# Reading mutations in a minibinder against RuvA

The target is the Holliday junction branch migration complex subunit RuvA from Candidatus Uhrbacteria.

Target sequence: MIMRLHGTVIDNGVDWMLIDVGGVGYRVDAALALTSQFRKGDEATVWTHEIIRDDKRSIFGFANKDDLELFWKLITVNGVGPKVAQKILGVCPAEEVRRNVAEGSAEFLTKVPGVGKKTAQKIVLELHGSINLDDITDVYAAASIEDKEIIDALTSLGYAPREARDMAASLPEGLKTIEEKIKAVLQTTA

Starting binder sequence: PSERARRELKKILGEVYVLKENYEEDVANSDDPRQVARNYREGLRQLIKRATDTDGDFYNLFDYFENKKDMDEYTFYEFIVVLMMKIMRKLA

All structures and binding changes here come from computation, not laboratory measurement.

## L to E at position 61

Q: What happens when the binder's L61, in helix 3, becomes acidic?

A: The modelled interaction gets much weaker. L61 rests against target L32 and S36. E61 hydrogen-bonds to S36 but leaves L32, suggesting that a polar bond cannot replace this nonpolar contact. The starting design remains the reference, the best design so far.

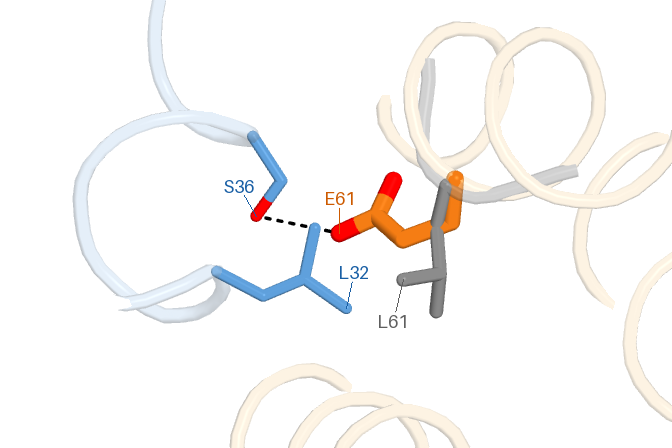
L to E at position 61 beside target L32 and S36, with the old side chain gray, the new one orange and target residues blue. Throughout, dashed lines are the polar contacts of just the one model drawn; the description keeps to bonds found in a majority of the models.

## L to K at position 13

Q: How does the binder respond to lysine here in helix 1?

A: This mutation is predicted to impair binding severely. L13 meets target L186, whereas K13 finds no lasting partner. Binder K10 also loses L186, and Y17 and M84 lose target L157, so the charge probably unsettles a wider hydrophobic patch.

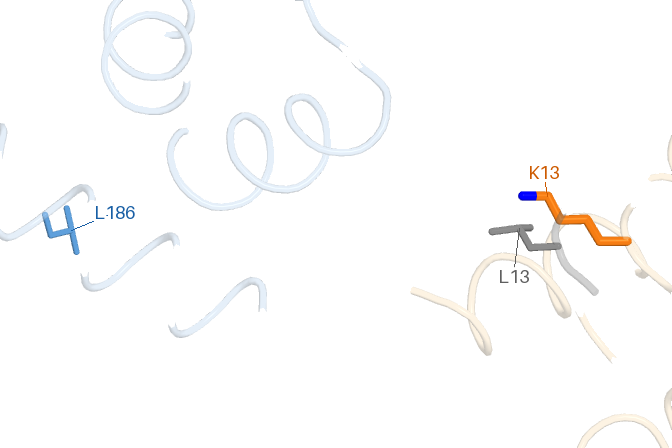
L to K at position 13, with target L186.

## M to W at position 85

Q: What does a large aromatic side chain do here in helix 4?

A: It is expected to enhance affinity. M85 only grazes target A33, G90 and P93. W85 settles against these and reaches V91 and C92, its broad ring apparently covering a largely nonpolar surface better. This variant becomes the reference.

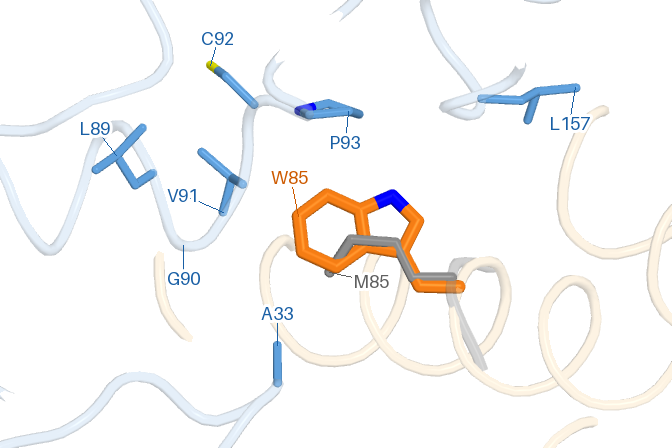
M to W at position 85, with target A33, L89 to P93, and L157.

## Y to F at position 17, M to P at 88, R to E at 89

Q: How do these mutations in helices 1 and 4 fare together?

A: They are computed to be highly unfavorable, and the binder shifts. F17 touches target E179 instead of L157 and I182. P88 gives up target L157, G158 and Y159, and E89 loses arginine's faint contact with Q37. Proline may distort helix 4, but its effect is not isolated.

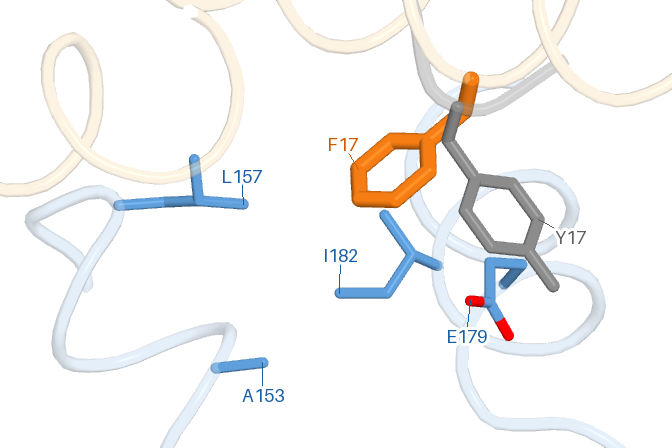
Y to F at position 17, with target A153, L157, E179 and I182.

## K to Q at position 86, M to Y at 88

Q: What follows from this pair in helix 4?

A: The modelled interaction gets stronger. K86 merely brushes target S36 and Q37, while Q86 hydrogen-bonds to S36. Y88 loses methionine's contacts with target L157, G158 and Y159. The new bond may outweigh that loss, though neither mutation is tested alone. Both enter the reference.

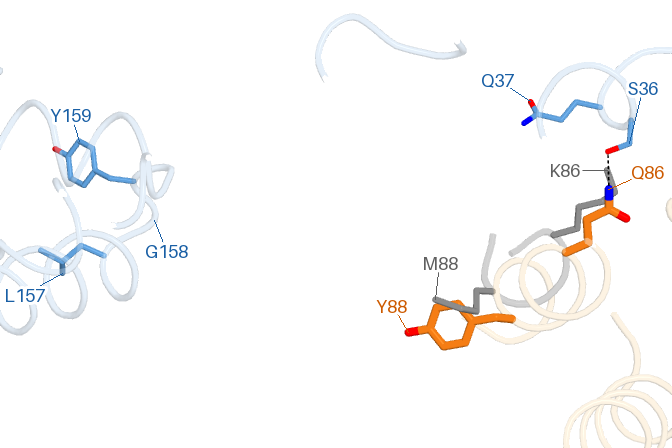
K to Q at position 86 and M to Y at 88, with target S36, Q37 and L157 to Y159.

## Y to S at position 64, K to L at 68, Y to E at 77

Q: What comes of changing helix 3, the following loop and helix 4 at once?

A: Affinity is expected to fall sharply, and the binder cannot be placed reliably. In the reference, Y64 hydrogen-bonds to target N12 and the T35 backbone and lies against G13, V14, L32 and S36. K68 touches target V14, and Y77 touches V91. Removing both rings plausibly costs too much nonpolar contact.

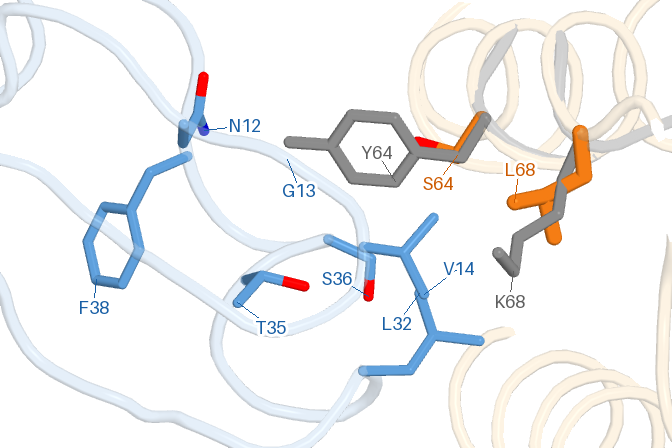
Y to S at position 64 and K to L at 68, with target N12 to V14, L32, T35, S36 and F38.

## W to M at position 85, Q to K at 86

Q: What if these helix 4 positions return to their starting residues?

A: The reversal is predicted to impair binding. M85 only skims target A33 and L157, giving up tryptophan's contacts with G90, V91 and P93. K86 still hydrogen-bonds to target S36, through its backbone, so the missing ring seems the likelier cause. The reference keeps W85 and Q86.

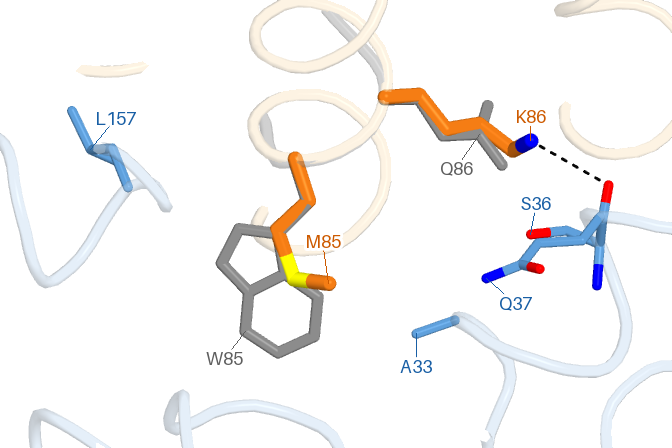
W to M at position 85 and Q to K at 86, with target A33, S36, Q37 and L157.

## F to M at position 79

Q: How does a flexible nonpolar chain compare with a ring here in helix 4?

A: The swap is computed to be strongly unfavorable. Both residues touch target L32, so the contacts do not explain the result. Phenylalanine's rigid shape may matter.

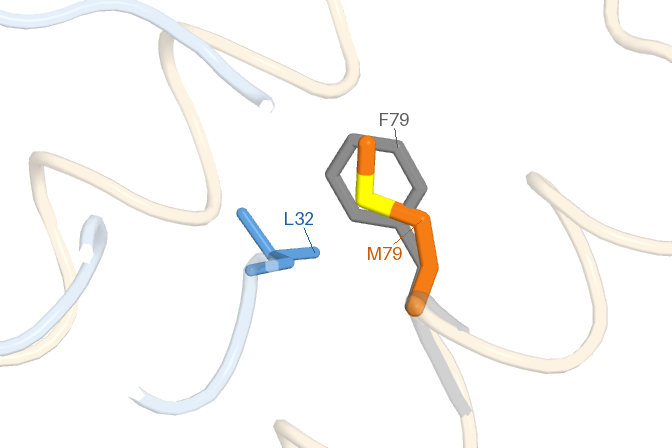
F to M at position 79, with target L32.

## Y to E at position 74

Q: What does an acid do at this helix 4 position?

A: Predicted binding suffers greatly, and no dependable pose emerges. Y74 lies against target K87, V91 and P113 and hydrogen-bonds to the K87 backbone. Glutamate might seem a natural partner for lysine, but this site apparently needs the ring's surface and reach.

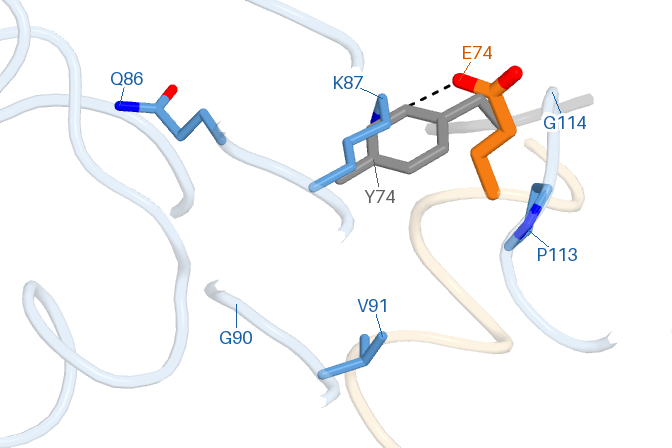
Y to E at position 74, with target Q86, K87, G90, V91, P113 and G114.

## E to Y at position 78

Q: And the opposite exchange, one helical turn along?

A: The modelled interaction weakens drastically, leaving the binder's placement uncertain. E78 hydrogen-bonds to the backbone of target L32 and sits against L32 and V91. Tyrosine probably cannot reproduce that bond and may crowd the site.

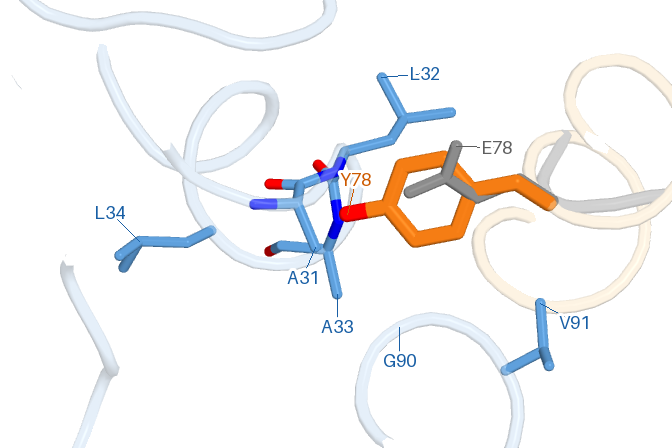
E to Y at position 78, with target A31 to L34, G90 and V91.

## L to F at position 9, Y to L at 64, Y to M at 88

Q: What is the combined effect across helices 1, 3 and 4?

A: The variant is predicted to improve binding. Neither residue at position 9 engages the target consistently. L64 gives up tyrosine's hydrogen bonds but stays against target G13, V14 and S36. M88 regains target L157 and Y159, and binder L61 picks up S36. Nonpolar fit may explain the gain, though no single mutation can claim it. All three join the reference.

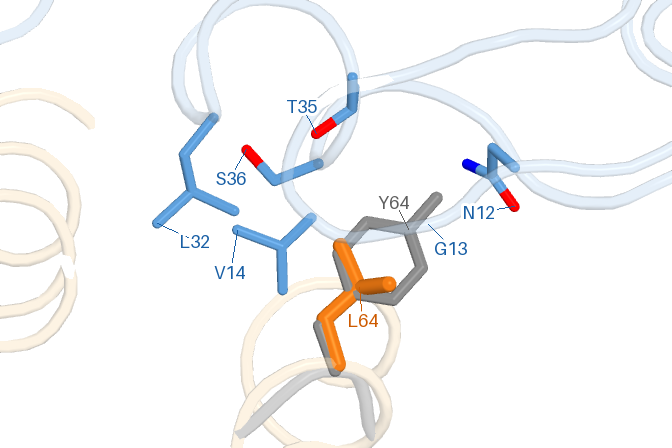
Y to L at position 64, with target N12 to V14, L32, T35 and S36.

## F to H at position 79, M to F at 84

Q: How do these two different rings behave in helix 4?

A: A large loss of affinity is expected, with no trustworthy binding geometry. In the reference, F79 touches target V14 and L32, and M84 touches L157. Histidine may be too polar, or phenylalanine too bulky at 84. The pair is not adopted.

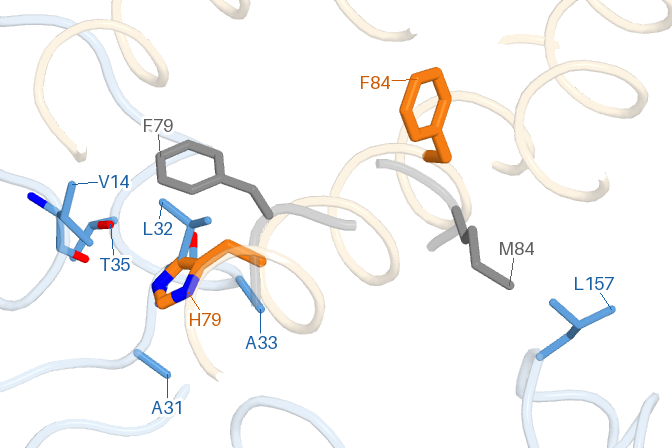
F to H at position 79 and M to F at 84, with target V14, A31 to A33, T35 and L157.

## Y to F at position 17, L to E at 64

Q: What if helix 1 loses a hydroxyl while helix 3 gains an acid?

A: The combination is computed to be very unfavorable. Y17 contacts target A153, L157 and I182, but F17 scarcely reaches I182. E64 hydrogen-bonds to the target's V14 backbone yet loses S36, and binder M84 slips off target L157. Both variants with F17 lose its L157 contact, hinting that the hydroxyl helps seat the ring, though other mutations accompany it each time.

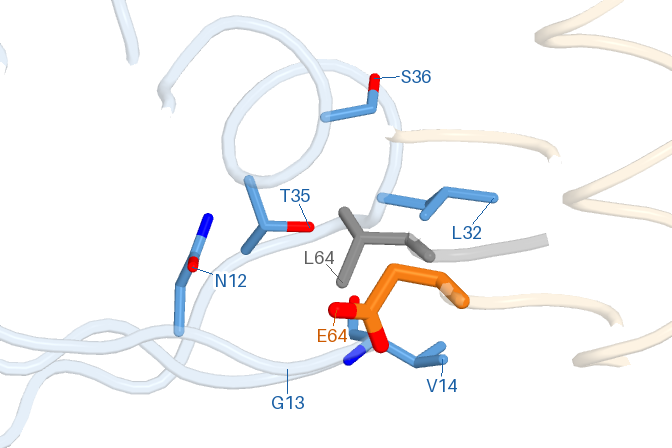
L to E at position 64, with target N12 to V14, L32, T35 and S36.

## K to R at position 68, Y to A at 77, M to Q at 88

Q: Where do these mutations in the loop and helix 4 lead?

A: They are expected to reduce affinity. R68 keeps target V14, and Q88 keeps L157 and Y159 while adding a hydrogen bond to Y159. A77 no longer reaches target V91, the most evident loss and a plausible cause. The reference stands.

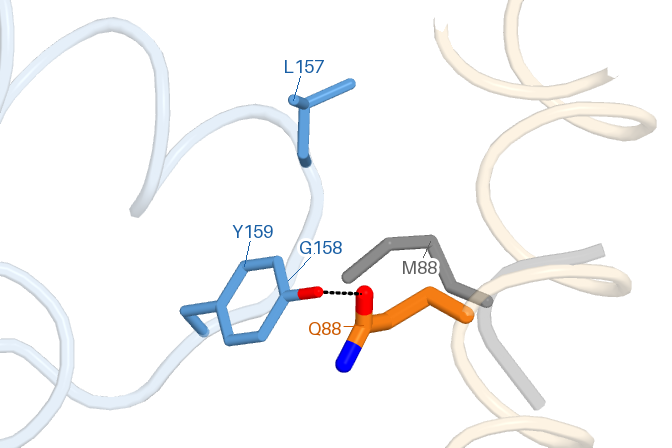
M to Q at position 88, with target L157, G158 and Y159.

## L to V at position 13, L to Y at 61, M to P at 88

Q: What results from reshaping these side chains in helices 1, 3 and 4?

A: The modelled interaction becomes far weaker, and the binder's position is unresolved. In the reference, L13 meets target L186, L61 meets L32 and S36, and M88 meets L157 and Y159. Valine is shorter, tyrosine is larger and proline disrupts helices, so any could contribute.

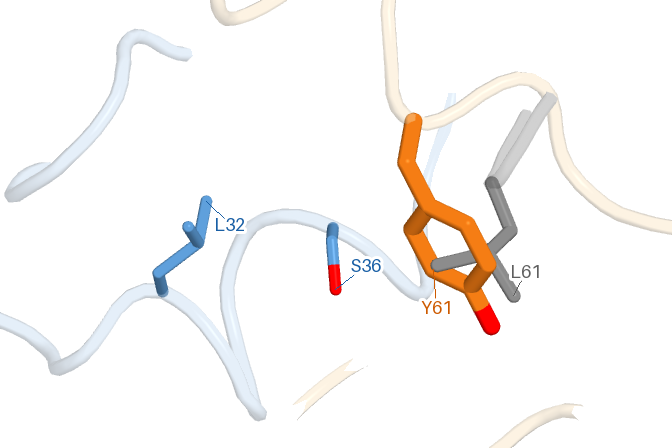
L to Y at position 61, with target L32 and S36.

## What the target wants from a binder

The best design carries L to F at position 9, Y to L at 64, M to W at 85 and K to Q at 86. Its interface is confidently modelled, and its predicted binding is far stronger than the starting design's.

Final binder sequence: PSERARREFKKILGEVYVLKENYEEDVANSDDPRQVARNYREGLRQLIKRATDTDGDFYNLFDLFENKKDMDEYTFYEFIVVLMWQIMRKLA

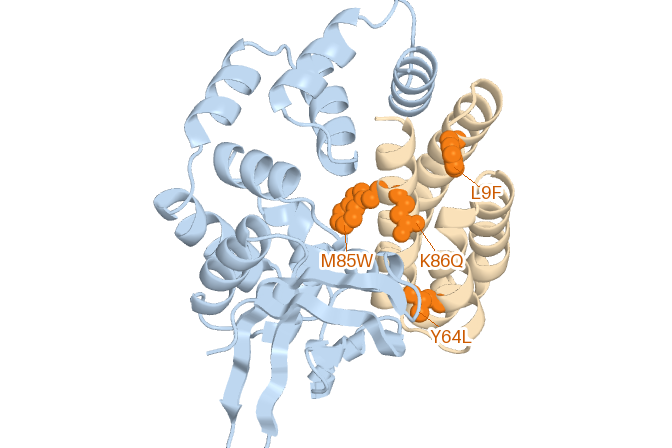
The final complex, with the target pale blue, the binder pale orange and side chains that differ from the start as orange spheres.

The predictions favor well-fitted nonpolar contact, largely from helix 4. Single mutations support the binder's aromatic Y74 and W85 around target V91, F79 and L61 against target L32, and L13 against target L186. They also favor keeping E78, which bonds to the target's L32 backbone.

Evidence from combined mutations is less direct. It favors binder Y17 and M84 near target L157, Y77 at V91, L64 near V14, and Q86 as a polar partner for S36. Position 88 accepts methionine or tyrosine.

The predictions argue against lysine at 13, acids at 61 or 74, tyrosine at 78, methionine at 79 and, more tentatively, proline at 88. An added hydrogen bond is no guarantee of stronger predicted binding when nonpolar contact is lost alongside it.